# Nanobody replacements against a Clostridioides difficile response regulator

The target is a two-component response regulator from Clostridioides difficile.

Target sequence: MAFRVKAHLRRLSYFSDAQNESKNLNNNEEKIISFGPYILNESRAELIKDGKSIGLSAKELKILSLFAHNQNQIISKEKLWDKVWGEDYVGFDNTIMVHIRKIREKLEDNPSKPEYILTIKGLGYKLAVKED

Starting nanobody, numbered sequentially along its chain: QVQLVESGGGLVQPGGSLRLSCAASGFGSNVLEESWVRQAPGEGFEWVSSILSGGTIYDGDSAKGRFTTSRDDAKNTLYLQMSNLQPEDTGVYYCATLRLIGKNYLRLSWGQGTQVTVSS

Here is the predicted structure of the unmutated complex.
């Protein structure tokens, strides 16, 4: 089982936080995607790193979700902009770079030398994970 | 589409036994892990035990020596046999499943819970 996150169900903060924060606990279900040693809880906009929950902004969630659903694929700046922002009036290069930095600060052990969210010069960005 | 229904809770005296059941429907062989978790009044959730898709069982500290987790694959039902219950075991018991929906995409689901109360 290549992605078996050891003990992620054993760290059941997902249940408690989701039910406590949602006054309408009506579907008892959460959308989760794993990449490497990390878990993205899309329902709660949280990154689970080393057993700890780290909150994500709406844009950070959209970006990280896009990468997590397209692991090991290069996502161009144009595609990233289109999927996350989709608007005509926002300068996109600087905005993309700022959000990538914010995600790296939350995800990477060393944001200056990222291991997961990589810049692919001339092409875009990639969430790189080992394929076991 | 996935439905989990816990049952078998009740009031017992210290030292007593209960068998909890979790009837599951709406999914097939894509279940990676099934778990029992509990929540005592005014407290956070505590993991009790898990059974993996391959049959391996992991017990939390509260379950070792007292609780036995098992599964009837034909009925798609998870069981928790609890013995030597103590007041500290009081709480709502939930079953939860982790399913693989696509490559790396997971779905965590849980039921409404069943109340276990241990008091004299």
């Amino acid at each position: 089982m290549a992605f078996r996150v050891k003990a992620h169900l054993r760290r059941l903060s997902y249940f408690s936080d989701a039910q406590n924060e949602s006054k309408n606990l009506n579907n008892n279900e959460e959308k989760i995607i794993s990449f490497g040693p990390y878990i993205l809880n899309e329902s709660r906009a949280e990154l689970i790193k080393d057993g700890k929950s780290i909150g994500l902004s709406a844009k950070e969630l959209k970006i990280l979700s896009l990468f997590a659903h397209n692991q090991n694929q290069i996502i161009s700046k144009e595609k990233l902009w289109d999927k996350v922002w989709g608007e005509d009036y926002v300068g996109f290069d600087n905005t993309i770079m700022v959000h990538i930095r914010k995600i790296r600060e939350k995800l990477e052990d060393n944001p200056s030398k990222p291991e997961y969210i990589l810049t692919i010069k001339g092409l875009g960005y990639k969430l790189a994970v080992k394929e076991d | 589409q996935v439905q989990l229904v816990e049952s078998g809770g009740g009031l017992v005296q210290p030292g007593g036994s209960l068998r909890l059941s979790c009837a599951a429907s709406g999914f097939g062989s894509n279940v990676l892990e099934e778990s029992w978790v509990r929540q005592a009044p005014g407290e956070g959730f505590e993991w009790v035990s898990s059974i993996l898709s391959g049959g391996t069982i992991y017990d939390g500290d509260s379950a070792k020596g007292r609780f036995t987790t098992s599964r009837d694959d034909a009925k798609n039902t998870l069981y928790l046999q609890m013995s030597n219950l103590q007041p500290e075991d009081t709480g709502v018991y939930y079953c939860a499943t982790l399913r693989l929906i696509g490559k790396n995409y997971l779905r965590l689901s849980w039921g409404q819970g069943t109340q276990v109360t241990v008091s004299s």

All structures and binding effects described here come from computation rather than measurement.

## Mutant 1: R107H

What does R107H, in the binder's CDR3, do to the starting design?

Result: It is predicted to weaken binding. Histidine is shorter than arginine and mostly uncharged, but neither design can be placed reliably on the target, so contacts offer no explanation.

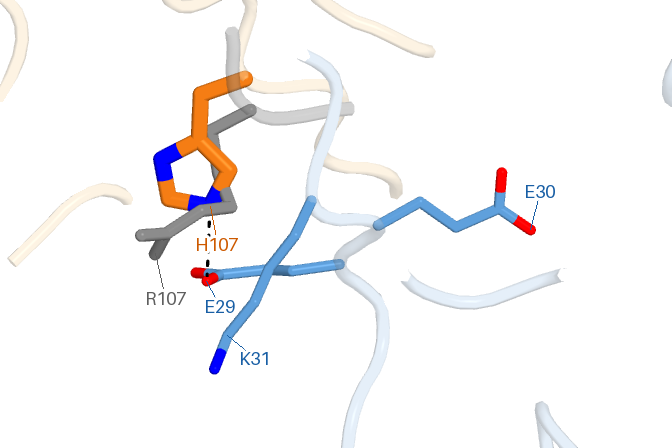
R107H is shown with the old side chain in gray, the new one in orange, and target E29, E30 and K31 in blue. The close-ups each come from a single predicted structure, whose polar contacts are dashed; the text goes by what most predictions agree on, which may be fewer bonds.

## Mutant 2: L106P

How does the starting design fare with L106P in CDR3?

Result: The replacement is predicted to be deleterious. Proline restricts the backbone and removes a hydrogen-bond donor, though without a dependable pose the cause remains unknown.

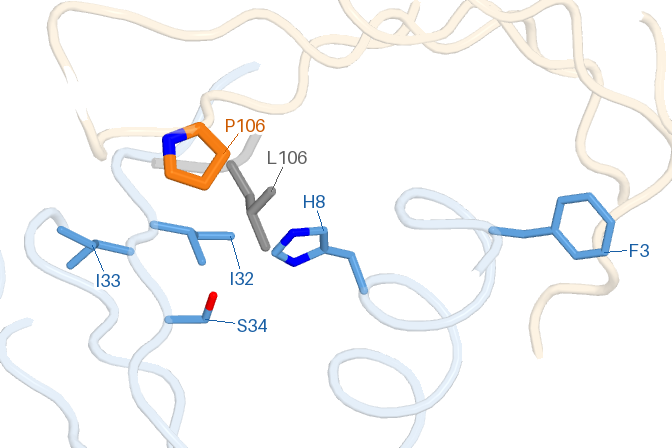
L106P is shown with target I32, I33 and S34.

## Mutant 3: L106V and L108Y

What follows from pairing L106V with L108Y in CDR3?

Result: The pair is expected to reduce affinity, so the starting design remains the running best. One leucine shrinks and the other becomes aromatic, but the pose is still uncertain and their effects cannot be separated.

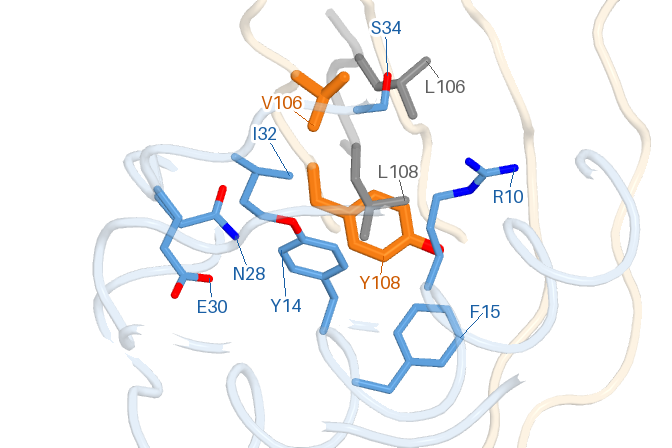
L106V and L108Y appear with target Y14, E30 and I32.

## Mutant 4: L32I and L106Y

What happens when L32I in CDR1 accompanies L106Y in CDR3?

Result: This mutant is predicted to strengthen binding greatly and becomes the running best. A credible pose emerges, in which binder Y106 lies against target I32 and their backbones share a hydrogen bond, as paired strands do. The binder's own I32 makes no consistent target contact. That suggests tyrosine matters more, although neither replacement is tested alone.

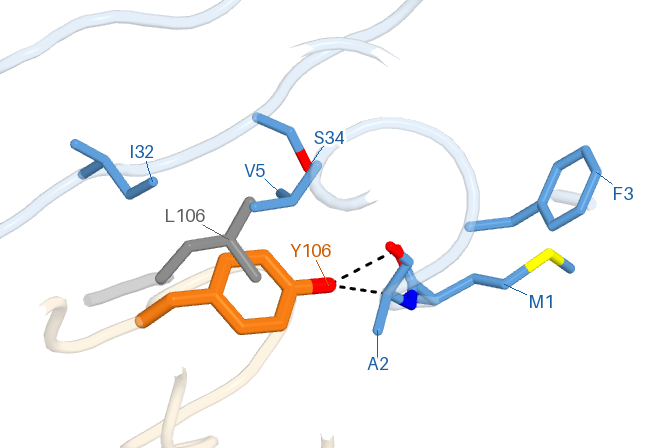
L106Y is shown with target A2, V5 and I32.

## Mutant 5: R99K and N104H

How do the CDR3 replacements R99K and N104H affect the running best?

Result: They are predicted to be neutral and are not kept. Binder K99 lacks arginine's salt bridge to target E29, and binder S109 loses its hydrogen bond to the same residue. Binder H104 preserves the backbone bond to target S34 and adds contact with target Q71, while binder I101 meets target K31. Gains and losses may cancel.

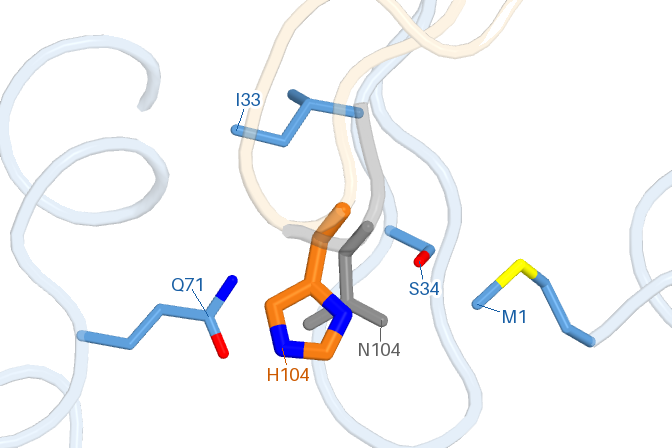
N104H appears with target I33, S34 and Q71.

## Mutant 6: K103P and Y105E

What is the effect of K103P with Y105E, both in CDR3?

Result: Predicted binding is about the same, and the running best stays. Proline gives up a salt bridge to target E131. Glutamate retains tyrosine's contacts with target I33 and H69, but not those with target K31, I32 and E42. Binder R107 trades its salt bridge to target E29 for contact with target K31. Binder N104 gains packing and another hydrogen bond with target S34, which may offset the losses.

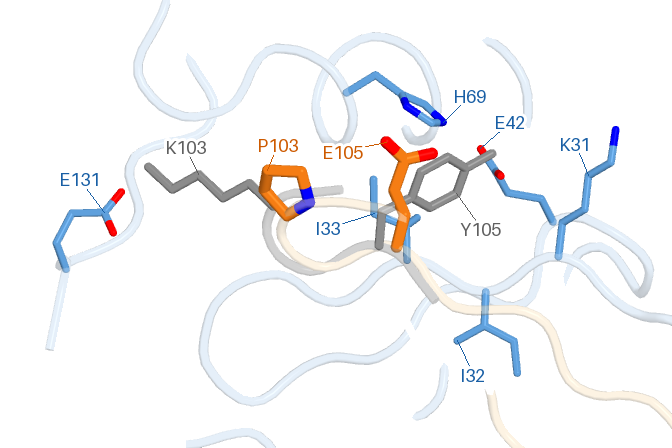
K103P and Y105E are shown with target I33, E42, H69 and E131.

## Mutant 7: N104L

What does N104L in CDR3 do on its own?

Result: It is predicted to weaken binding sharply. Leucine rests against target I33 and Q71, but the backbone hydrogen bond to target S34 disappears, the pose shifts, and binder Y105 stops packing against target E42. Histidine keeps that bond in the neutral mutant 5, so the likely problem is disturbed strand pairing, which hydrophobic contact does not repay.

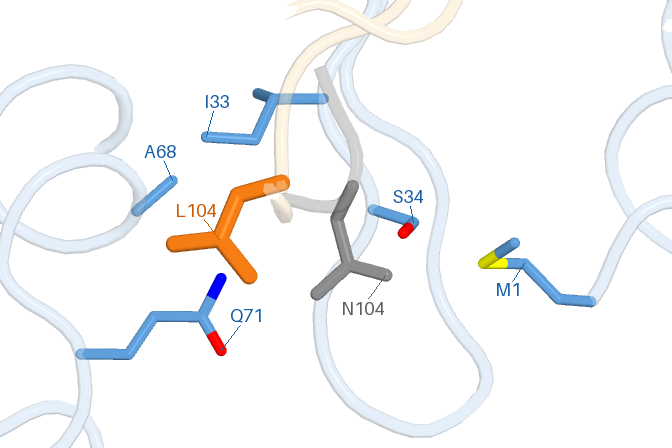
N104L appears with target I33, S34 and Q71.

## Mutant 8: L52S and Y105E

How does L52S in CDR2 combine with Y105E in CDR3?

Result: The pair is expected to enhance affinity, and both replacements enter the running best. Binder S52 grazes target K6 and R10, where leucine has no stable contact, and binder I32 and L98 now reach target K6. Binder E105 makes fewer contacts than tyrosine but stays against target I33 and H69, hydrogen-bonding to the histidine. Again, binder N104 gains a hydrogen bond to target S34, and binder R107 loses its salt bridge.

Since Y105E with K103P is neutral, the small serine may help by letting the target helix settle closer, though no mutant isolates it.

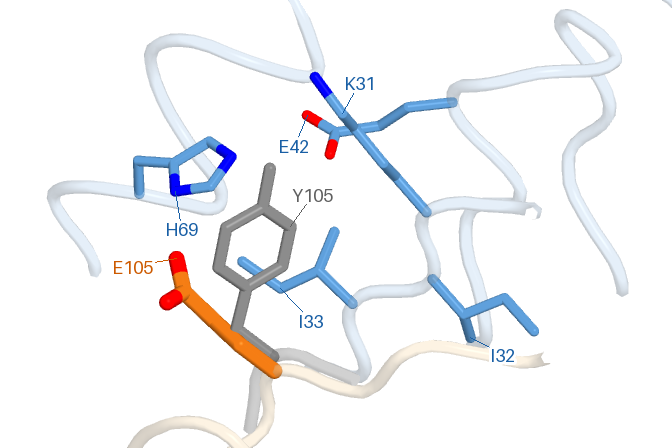
Y105E is shown with target I33, E42 and H69.

## Mutant 9: E105R and R107Y

What comes of placing E105R and R107Y in CDR3?

Result: The combination is predicted to be deleterious. Binder R105 still touches target I33 and H69 but lacks the hydrogen bond. Binder Y107 keeps contact with target E29 and K31 and removes a positive charge near that lysine, while framework W110 loses contact with target E29. Any relief from repulsion seems too small to cover the losses.

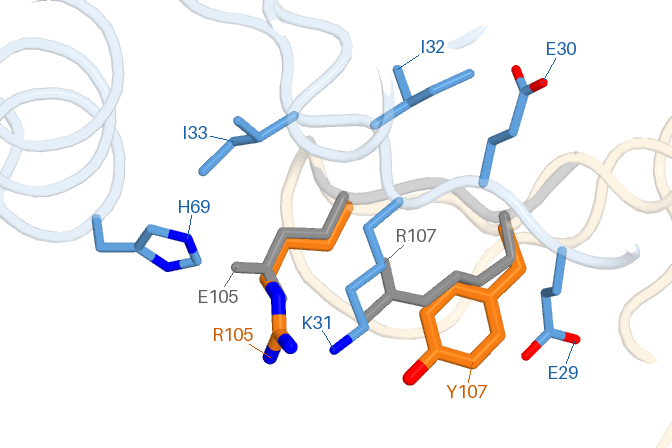
E105R and R107Y appear with target E29, K31, I33 and H69.

## Mutant 10: R107Q and L108S

How does the running best respond to R107Q and L108S in CDR3?

Result: Affinity is expected to fall steeply. Binder Q107 hydrogen-bonds to target E29 but leaves target K31. Binder S108 keeps the backbone bond to target E30 yet loses leucine's packing against target L9 and I32. Binder Y106 and W110 also lose packing. Removing hydrophobic bulk at 108 is a plausible cause, although R107Q may contribute.

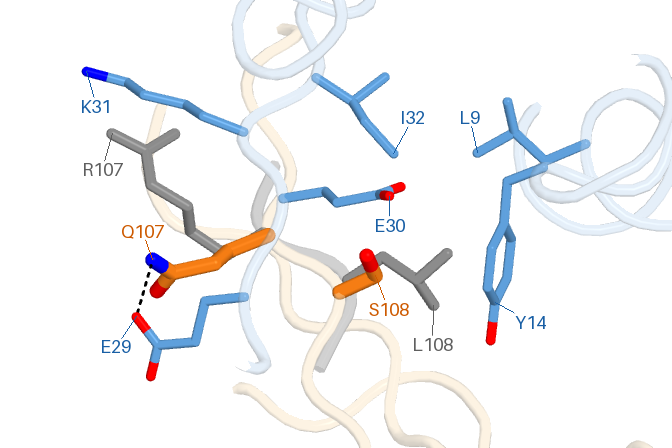
R107Q and L108S are shown with target L9, E29, E30 and I32.

## Mutant 11: K103N and S109T

What do K103N and S109T in CDR3 change?

Result: They are predicted to be neutral and are not carried forward. In this design, neither lysine nor asparagine at binder position 103 holds a target contact. Binder T109 only brushes target N28 and E29, giving up serine's hydrogen bond to the latter. Binder R107 no longer has its charge near target K31, perhaps balancing this and other lost contacts.

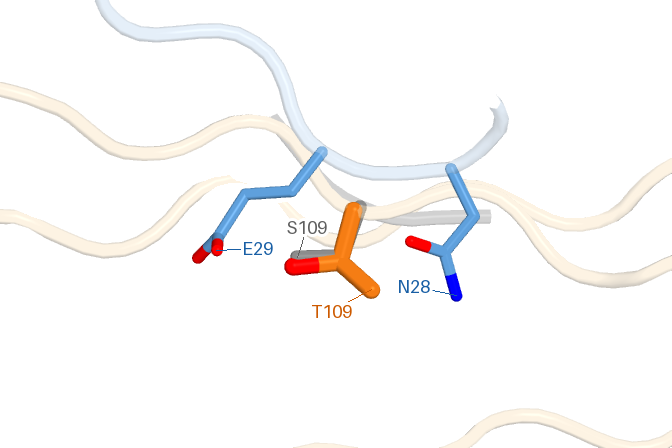
S109T appears with target N28 and E29.

## Mutant 12: Y106M and S109R

What happens with Y106M and S109R together in CDR3?

Result: The mutant is predicted to weaken binding. Methionine keeps the packing and backbone bond with target I32, but loses tyrosine's contacts with target A2 and V5, including a hydrogen bond. Binder R109 forms a salt bridge with target E29, yet the pose shifts and binder W110 exchanges target N28, E29 and E30 for F15. Either replacement could be responsible.

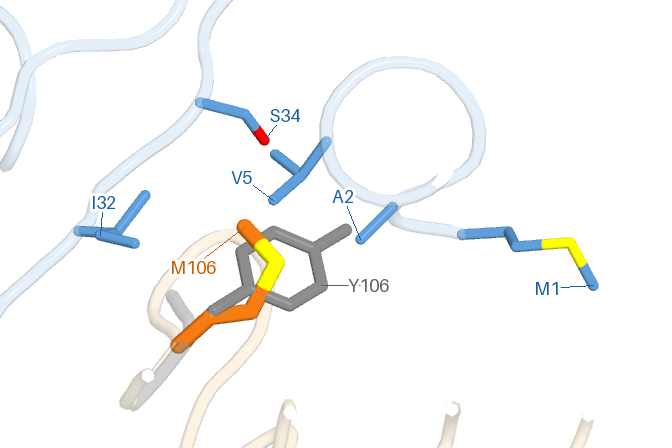
Y106M is shown with target A2, V5 and I32.

## Mutant 13: R99N

How does the single CDR3 replacement R99N fare?

Result: It is expected to reduce affinity. Short, uncharged asparagine cannot maintain arginine's salt bridge to target E29. Binder N104 also loses a hydrogen bond to target S34, and binder R107 moves off target K31. Lysine lacks the bridge too in the neutral mutant 5, so positive charge may help even without it, or N104H may compensate there.

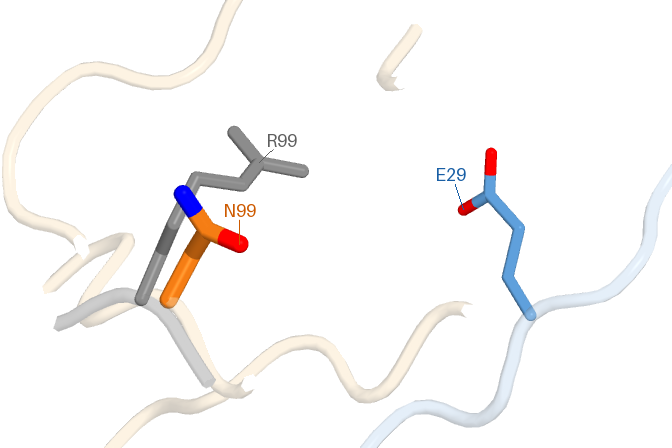
R99N appears with target E29.

## Mutant 14: S109T

What does S109T in CDR3 do alone?

Result: It is predicted to leave binding about unchanged and is not kept. Serine's hydrogen bond to target E29 again gives way to glancing contact, while binder W110 trades packing against target E29 and E30 for a hydrogen bond to the latter. The serine's bond appears dispensable.

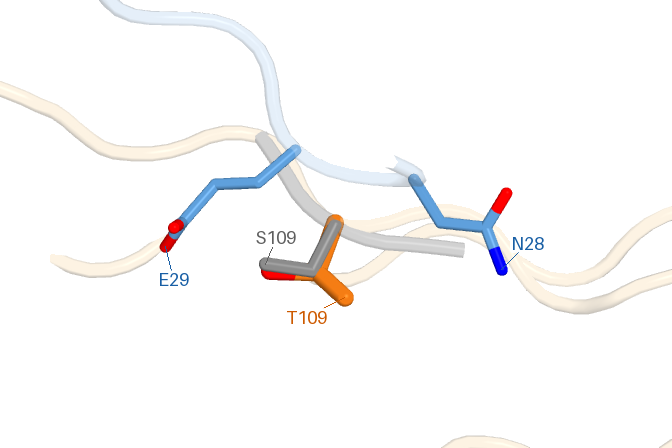
S109T is shown with target N28 and E29.

## Mutant 15: S50A and Y106L

What is the outcome of S50A in CDR2 plus Y106L in CDR3?

Result: The pair is predicted to be deleterious. Binder position 50 only skims target R10 with either residue. Binder L106 retains target V5 and I32 but loses the packing and hydrogen bond with target A2, and binder L108 leaves target L9. New framework contacts with target F15 apparently do not compensate. Alongside mutant 12, this hints that tyrosine's reach and hydroxyl matter.

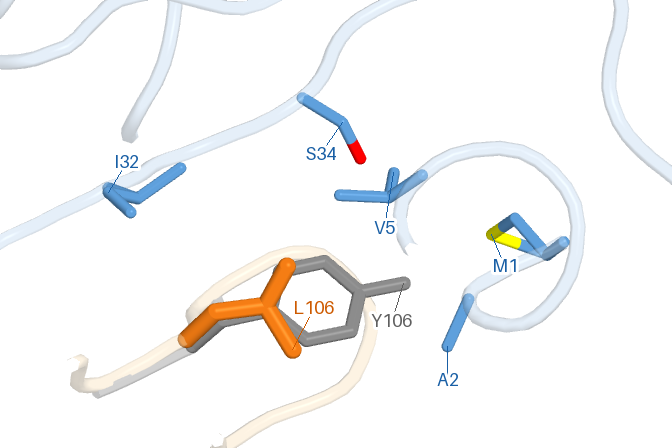
Y106L appears with target A2, V5 and I32.

## Mutant 16: K103H and E105R

How do K103H and E105R in CDR3 affect binding?

Result: They are predicted to weaken it. Binder H103 gains only faint contact with target E131, and binder R105 again loses glutamate's hydrogen bond to target H69. Both mutants carrying E105R fare worse, suggesting arginine suits this spot less well, although each includes a second replacement.

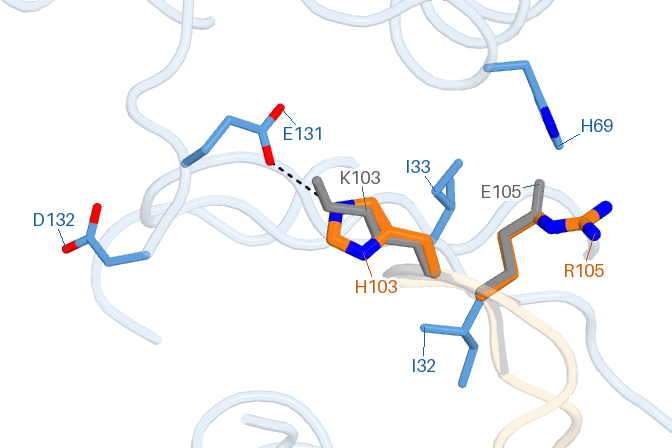
K103H and E105R are shown with target I33, H69 and E131.

## Mutant 17: L108Y

What follows from L108Y alone in CDR3?

Result: It is predicted to be beneficial and joins the running best. Tyrosine keeps the contact with target L9 and the backbone bond to target E30, while exchanging target I32 for Y14. Framework G111 gains a backbone hydrogen bond to target N28. The larger ring probably fits better against the helical surface. The same replacement appears in the weaker mutant 3, but with L106V and on a different background.

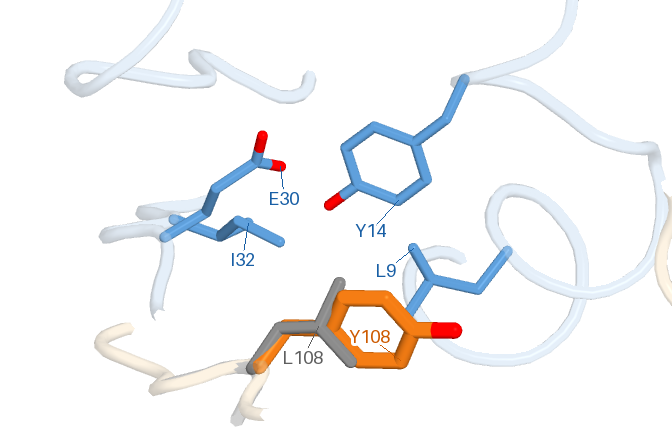
L108Y appears with target L9, Y14, E30 and I32.

## Mutant 18: S52R and L98F

What happens when S52R in CDR2 accompanies L98F in CDR3?

Result: The pair is expected to reduce affinity. In the running best, binder S52 hydrogen-bonds to target R10; arginine loses that bond and puts positive charge beside target K6. Binder F98 touches target V5, K6 and L9 just as leucine does. Binder Y58 loses target R10, and binder Y106 loses target A2. Charge repulsion is a likely cause, though phenylalanine's bulk may contribute.

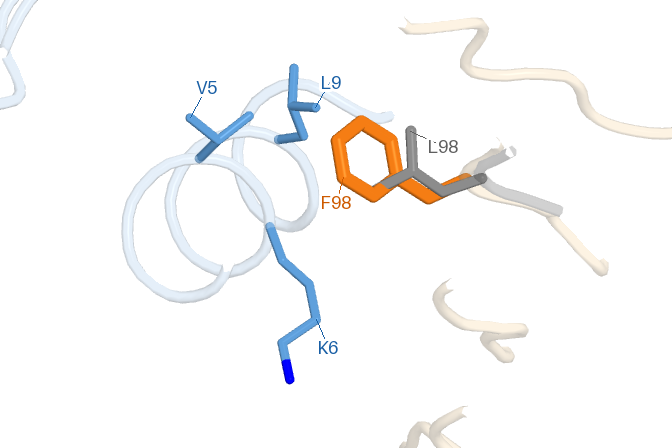
L98F is shown with target V5, K6 and L9.

## The final design

The overall best is mutant 17, carrying L32I, L52S, Y105E, L106Y and L108Y. Its interface is modelled with confidence, and it is predicted to bind far more strongly than the starting design.

Final sequence: QVQLVESGGGLVQPGGSLRLSCAASGFGSNVIEESWVRQAPGEGFEWVSSISSGGTIYDGDSAKGRFTTSRDDAKNTLYLQMSNLQPEDTGVYYCATLRLIGKNEYRYSWGQGTQVTVSS

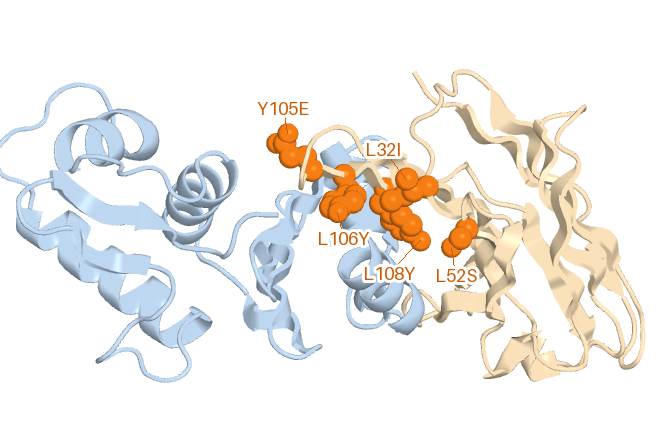
The final complex has the target in pale blue and the binder in pale orange, with side chains that differ from the start as orange spheres.

## What this target wants from a binder

The predictions favor a CDR3 that runs along the target's strand, with binder positions 104, 106 and 108 making backbone hydrogen bonds to target S34, I32 and E30. Framework W110 extends this pairing to target N28. Tyrosine is favored at binder 106, where it reaches target A2 and V5, and at 108, where it meets target L9 and Y14.

Around this core, the favored binder has arginine at 99 for target E29, glutamate at 105 for target H69, and a small polar residue at 52 near target K6 and R10. Binder L98 covers the target helix, and binder E33 forms a salt bridge with target R10. Binder positions 103 and 109 appear more tolerant.

The predictions argue against leucine at binder 104 and asparagine at 99. Less directly, paired replacements argue against a small polar residue at 108, giving up tyrosine at 106, and arginine at 52 or 105.